Side-chain swaps in a minibinder against an Asgard HDIG protein

The target, an HDIG domain-containing protein from the Asgard group, or possibly one domain of it: MPSREEAIKLLQEVGLNQNIINHTVAVADKALEIAKNLKNNGVTVDINIVEIGALLHDIGRSKVHGWHHSIEGGNIIREYGFSEKIARIAETHILGGFSKKDCEILALPVNRYLPETIEEKIVCYADKLTKGTIYITVEERFGLWIDEYGNTPILKNARKRVKKIEKEIQKLLKFKKKT

The starting 68-residue minibinder: MEKEIKELKEKLFEIQGVQAKMNSAESEEEYEEYEKEYKELKKKQKELIKIVGGKNEALDAKVIVSNA

Here is the predicted structure of the unmutated complex.
């Protein structure tokens, strides 16, 4: 398990663009805020997996910038000998994951790229709350994408998956709150 | 519409090629030259999306996922 500093050094060493590095740091900070609040409410969350998974989630953009960048990120993470849990975070972060239909369209193995663990869902959600280094809402995130790309079936379905993740996380944030 | 769809597919490939050159650039000057080309290609991609976005599901998915 790398430290936060070691993870950032790795991103620099693989040649990831500094703007993308800054973005992953902002995502990691948001993801940690969510994860710590969930843990305080009694939810089992691995804080270290969340932080490092968020920092490394876009590492695949050091090698490719096409629709396979999340898959390549998982490959790089595994090649460095890091946890499968961290690799899965990178592979599942785009658009609330890839549905069966998305995988078929993109020629990817089906049923492999949906967020399943709480750590994967936290990072996926935090990424949707972050535009560059600025925090926004899920509604704003999808509004910007719909304005740019149109209200396509892929975005409609991605929005449903992300809102389901948001609802799940927000419900858990209210659970066992003690003052 | 077929012409614009073909052009959008070509821009997707061209953008990926320029990003690879930026990643392997040997100097700051070389990087900045490719970054300028990248920005010009992204501008053209955005224009094409306004024309043909929503008209081809597979192309929409590739463009969106590449930029998301």
């Amino acid at each position: 398990m790398p430290s936060r500093e070691e993870a950032i050094k790795l991103l620099q060493e693989v040649g990831l663009n500094q703007n993308i590095i800054n973005h992953t740091v902002a995502v990691a900070d948001k993801a940690l805020e969510i994860a710590k609040n969930l843990k305080n409410n009694g939810v089992t969350v691995d804080i270290n997996i969340v932080e490092i998974g968020a920092l490394l989630h876009d590492i695949g953009r050091s090698k490719v910038h096409g629709w396979h960048h999340s898959i390549e990120g998982g490959n790089i993470i595994r090649e460095y000998g890091f946890s499968e849990k961290i690799a899965r975070i990178a592979e599942t972060h785009i658009l609330g994951g890839f549905s069966k239909k998305d995988c078929e369209i993109l020629a990817l193995p089906v049923n492999r790229y949906l967020p399943e663990t709480i750590e994967e869902k936290i990072v996926c959600y935090a990424d949707k709350l972050t535009k560059g280094t600025i925090y926004i809402t899920v509604e704003e995130r999808f509004g910007l994408w719909i304005d740019e790309y149109g209200n396509t079936p892929i975005l409609k379905n991605a929005r449903k998956r992300v809102k389901k993740i948001e609802k799940e996380i927000q419900k858990l944030l209210k659970f066992k709150k003690k003052t | 519409m077929e012409k614009e769809i073909k052009e959008l597919k070509e821009k997707l490939f061209e953008i990926q090629g320029v990003q690879a050159k930026m990643n392997s650039a040997e100097s700051e000057e070389e990087y900045e030259e490719y970054e300028k080309e990248y920005k010009e290609l992204k501008k053209k991609q955005k224009e094409l999306i306004k024309i043909v976005g929503g008209k081809n599901e597979a192309l929409d998915a590739k463009v969106i996922v590449s930029n998301a």

The target site includes a loop carrying H65, G66 and W67, the nonpolar residues I94, L95, F98, I105 and L106, and a stretch from W145 to L155. The binder meets it mainly through helix 3, while helix 1 lies against the W67 loop. Every structure and effect on binding here is computed rather than measured, reflecting a prediction model's judgment of the interface. Each round starts from the best design so far, called the parent sequence.

What do S66D and A68L do together? They give a predicted loss. Binder S66 hydrogen-bonds with target R61 and the W67 backbone, and binder A68 rests against target L95 and W145. The variant cannot be placed reliably. Larger side chains may crowd this end of the binder, though neither swap is tested alone.

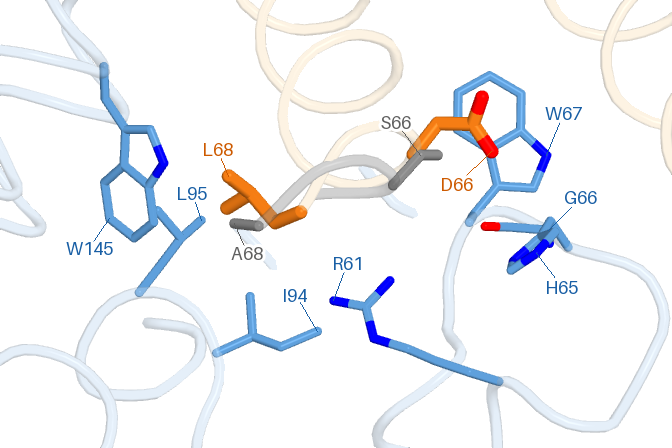
Swaps A68L and S66D, with old side chains gray and new ones orange, are shown near target R61, W67, L95 and W145 in blue. Dashes in these pictures mark polar contacts in a single prediction; the description keeps to bonds found in a majority of the models.

How do L12I, I64T and S66L fare? This variant is less likely to bind, by the model. In the parent sequence, L12 touches target W67, and I64 meets target Y149, T152 and L155. The new arrangement is uncertain. Threonine offers less nonpolar surface and leucine lacks serine's hydroxyl, so either could contribute.

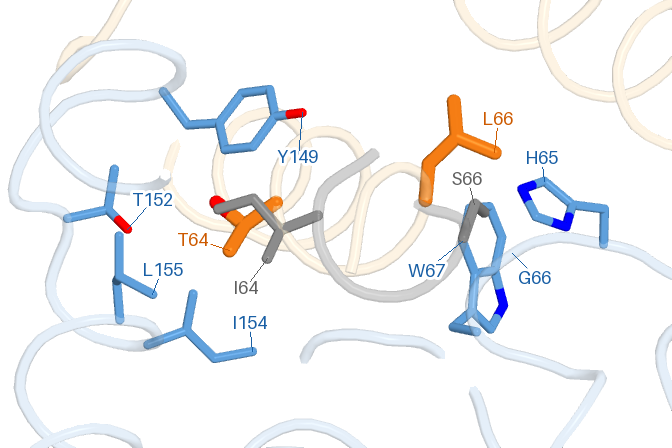
I64T and S66L appear with target G66, W67, Y149 and L155.

What follows from Q19L? It is predicted to be harmless but no real help, and is not kept. Both side chains lie against target H65, suggesting that this contact does not need glutamine's amide.

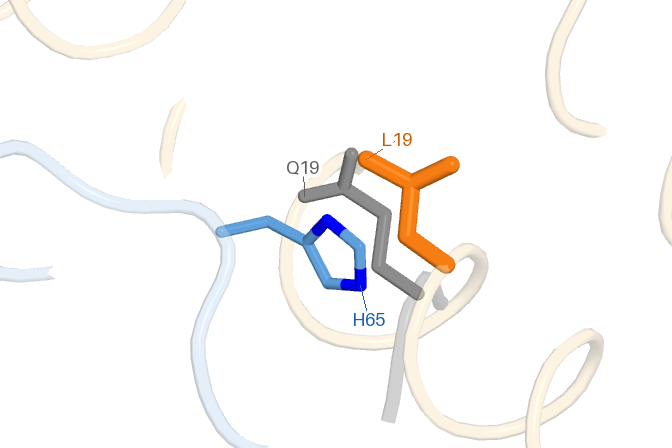
Q19L is shown beside target H65.

What is the effect of D60Y? Predicted affinity is lower. Binder D60, on helix 3, only grazes target T152, and with tyrosine the model finds no dependable placement. So faint a contact does not explain the loss.

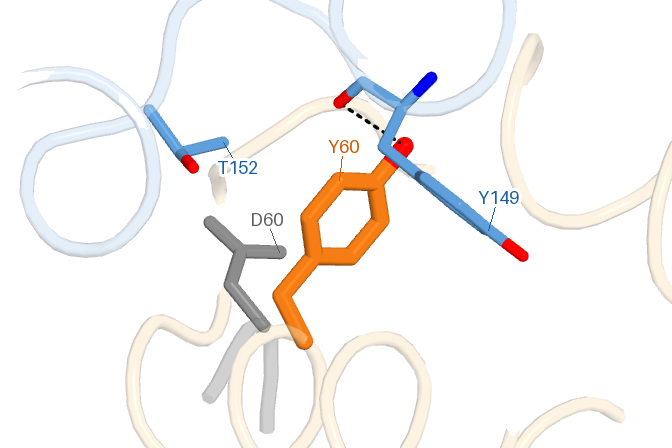
D60Y is drawn with target Y149 and T152.

How does V63I compare with the parent sequence? The swap is computed to be favorable and is carried forward. This helix 3 position leans on target Y149 before and after, and isoleucine's extra carbon may cover the aromatic ring more fully.

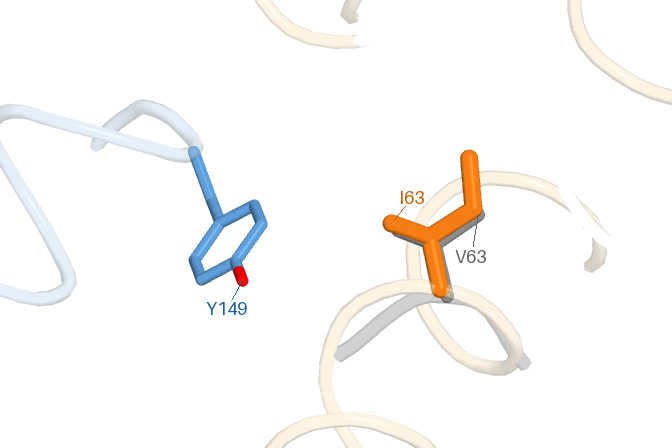
V63I appears next to target Y149.

What happens with E57Q and I64R? The result is a large predicted loss. Binder E57 contacts target I105, while binder I64 nestles among target L95, Y149, T152 and L155. The variant's position is unresolved. A long, charged arginine in those mostly nonpolar surroundings is a plausible cause, but E57Q may share the blame.

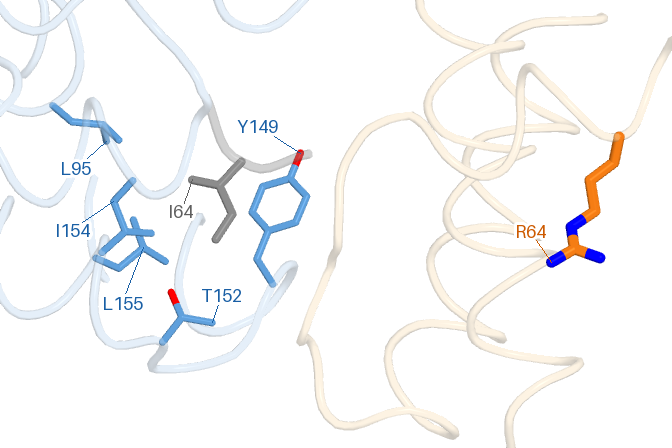
I64R is laid onto the earlier design's pose among target L95, Y149, T152 and L155.

Where do F13M, Q19E and K62L lead? Predicted affinity is far lower. Binder F13 and K62 both touch target W67, the lysine also reaches target L106, and binder Q19 meets target H65. No trustworthy complex emerges afterward. Replacing an aromatic ring and a long lysine chain may spoil the fit around the tryptophan, though the effects cannot be separated.

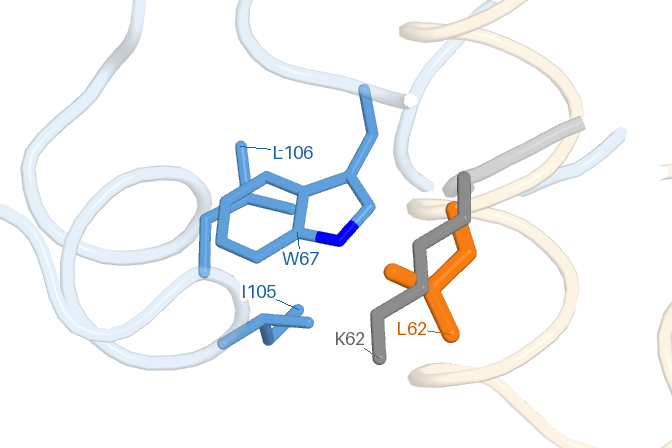
K62L is shown with target W67, I105 and L106.

What about Q16N, Q19L and A58K? Together they are computed to be strongly unfavorable. Binder Q16 lies along target H65 and G66, and binder A58 brushes target I105, but the variant's contacts cannot be established. Since Q19L alone is neutral, suspicion falls on asparagine's shorter reach or lysine's bulk and charge.

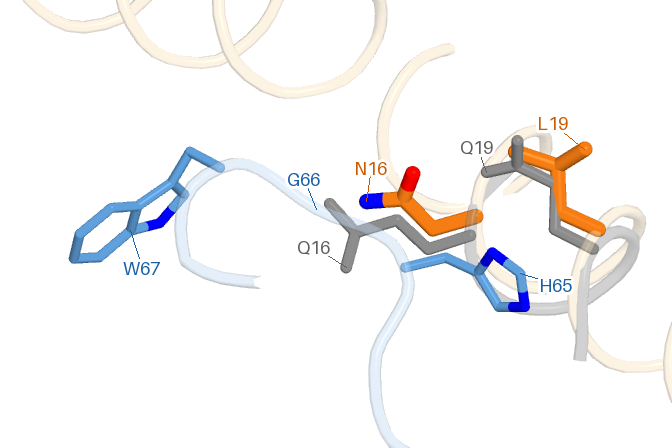
Q16N and Q19L appear beside target H65, G66 and W67.

How does Q19L do alongside Y38E and I51K? The combination is a predicted gain and becomes the parent sequence. Binder L19 keeps the contact with target H65, while helix 2 positions 38 and 51 have no lasting contact with the target before or after. The earlier neutral result for Q19L points to the helix 2 swaps or a joint effect, which the contacts do not explain.

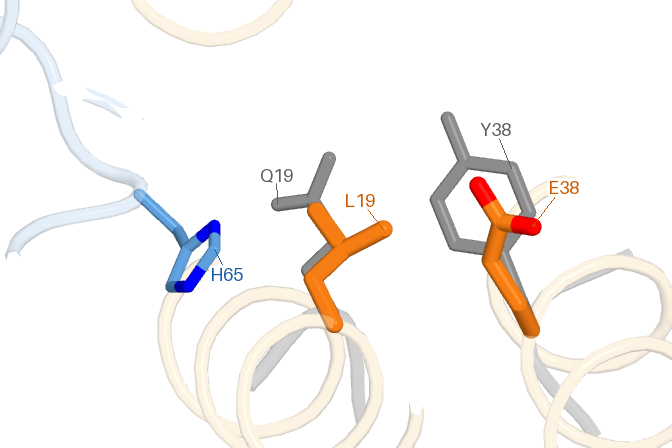
Q19L and Y38E are drawn with target H65.

Does I49L change anything? Predicted affinity is about the same, so the binder retains I49. Either isomer sits against target Y149 from helix 2, suggesting that branching matters little here.

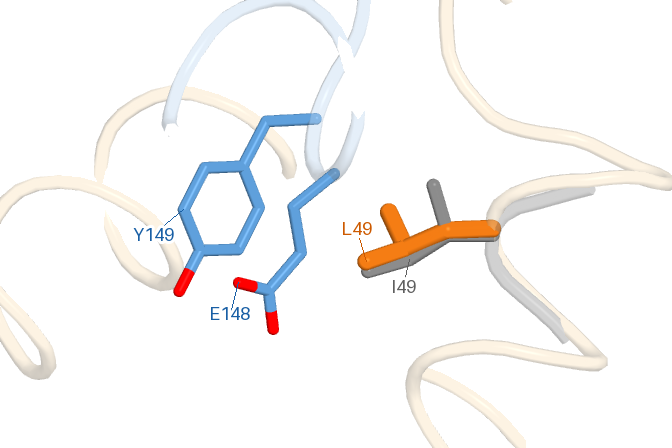
I49L is shown near target E148 and Y149.

What comes of A58E, I63V and N67E? They are predicted to be very harmful. Binder E67 still touches target Y149 but lacks asparagine's hydrogen bond to it. Binder V63 also stays against that ring, though it reverses an earlier gain, and binder E58 engages target I105 more fully. Elsewhere, binder A61, K62 and I64 lose contact with target I154, L106 and T152, respectively, so helix 3 may sit less snugly overall.

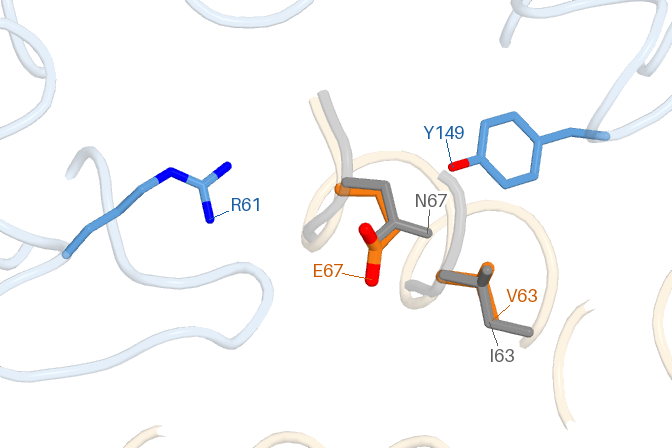
N67E and I63V appear with target R61 and Y149.

What does pairing N56D with D60Y do? The pair is predicted to be helpful, and both swaps are kept. Binder position 56, in a loop, makes no stable target contact in either form. Binder Y60 skims target Y149 as well as T152, too lightly to explain the result. Because D60Y alone is unfavorable in an earlier parent sequence, its effect may depend on N56D or on the swaps adopted since.

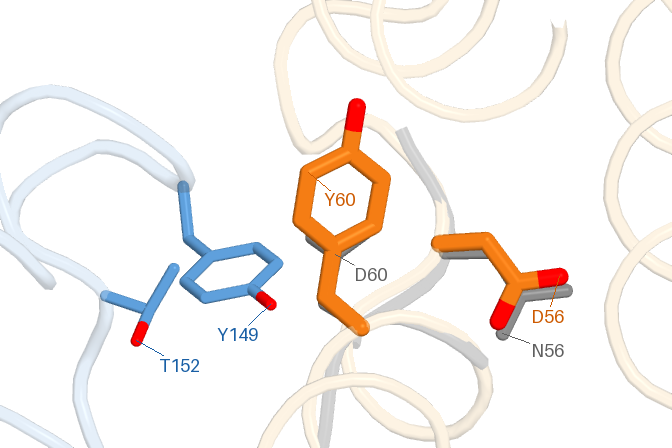
D60Y and N56D are shown with target Y149 and T152.

How do M22K and V65F turn out? They are computed to be unfavorable. Binder position 22 remains at the fringe of target N17. Binder F65 keeps valine's contacts with target W67, I94 and F98 but trades L106 for L95 and D102. On helix 1, binder A20 gains target H65, and binder N23 gains target I20 and a backbone hydrogen bond with target N17. However, binder L12 and F13 leave target W67, and binder L19 leaves target H65. The bulky ring may be tilting the binder.

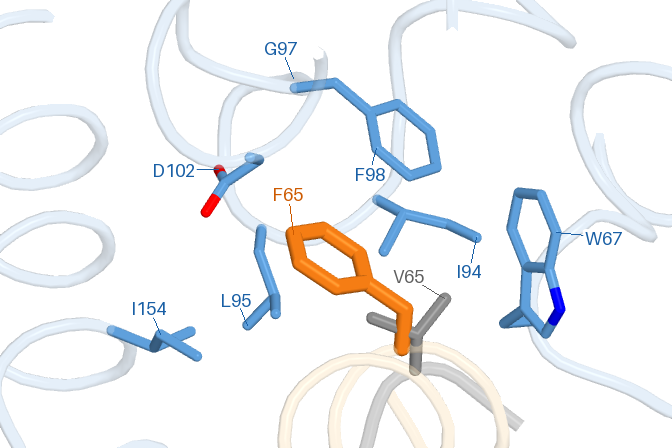
V65F is drawn among target W67, I94, L95, F98 and D102.

What results from N23D and A61P? The variant is far less likely to bind, by the model. Binder N23 hydrogen-bonds with target N17, H65 and the R61 backbone, and binder A61 abuts target I154. The altered binder has no clear placement. Aspartate's side chain cannot donate hydrogen bonds as asparagine's does, and proline tends to break helices, so either could be responsible.

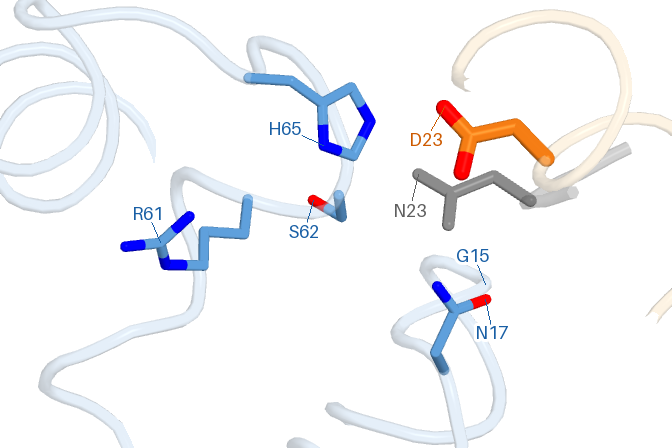
N23D is laid onto the earlier design's pose near target N17, R61 and H65.

How does the design respond to E57D and K62E? There is a large predicted loss. The shorter binder D57 keeps target P153 but loses I105, and binder E62 has only glancing contact with target W67 and L106. Binder A61 picks up target L106, yet binder L12 and F13 lose target W67, and binder S66 loses its hydrogen bond to that residue's backbone. Lysine's long carbon chain may help organize this cluster, although it is never swapped alone.

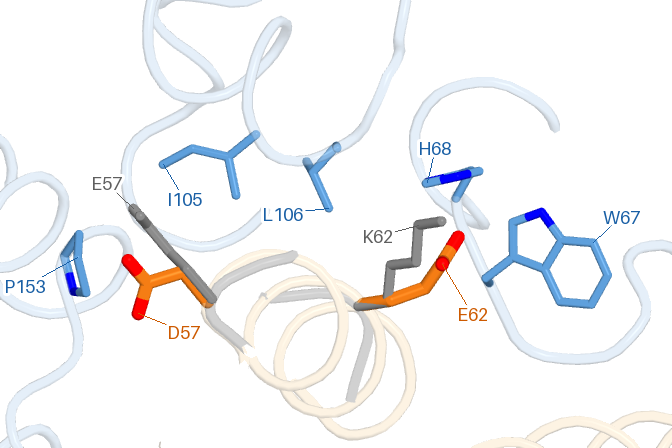
K62E and E57D appear with target W67, I105, L106 and P153.

The best design carries Q19L, Y38E, I51K, N56D, D60Y and V63I. Its interface is confidently modelled, and it is predicted to be far better than the start.

Its sequence: MEKEIKELKEKLFEIQGVLAKMNSAESEEEYEEYEKEEKELKKKQKELIKKVGGKDEALYAKIIVSNA

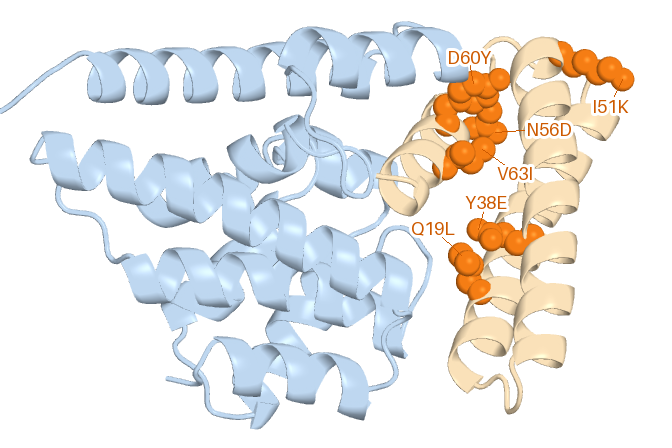
The whole final complex shows the target in pale blue and the binder in pale orange, with side chains that differ from the start as orange spheres.

Against this target, the predictions favor a helix 3 with a nonpolar face of moderate size: binder A61 against target I154, binder I64 among target L95, Y149, T152 and L155, and binder V65 among target W67, I94, F98 and L106. Isoleucine is preferred to valine at binder position 63, although its contact with target Y149 is not evident in the final complex. Target W67 appears best served by the hydrocarbon surfaces of binder L12, F13 and K62. Neutral polar residues, binder N23, S66 and N67, supply the hydrogen bonds, while binder Q16, E57 and A68 add further contact. Binder position 19 accepts glutamine or leucine, and position 49 accepts isoleucine or leucine.

The predictions disfavor designs with polar or charged residues at binder position 64, extra bulk at 65, 66 or 68, proline at 61, or acidic residues at 23, 62, 66 or 67. These cautions all come from combined swaps, so each remains an inference about the individual position.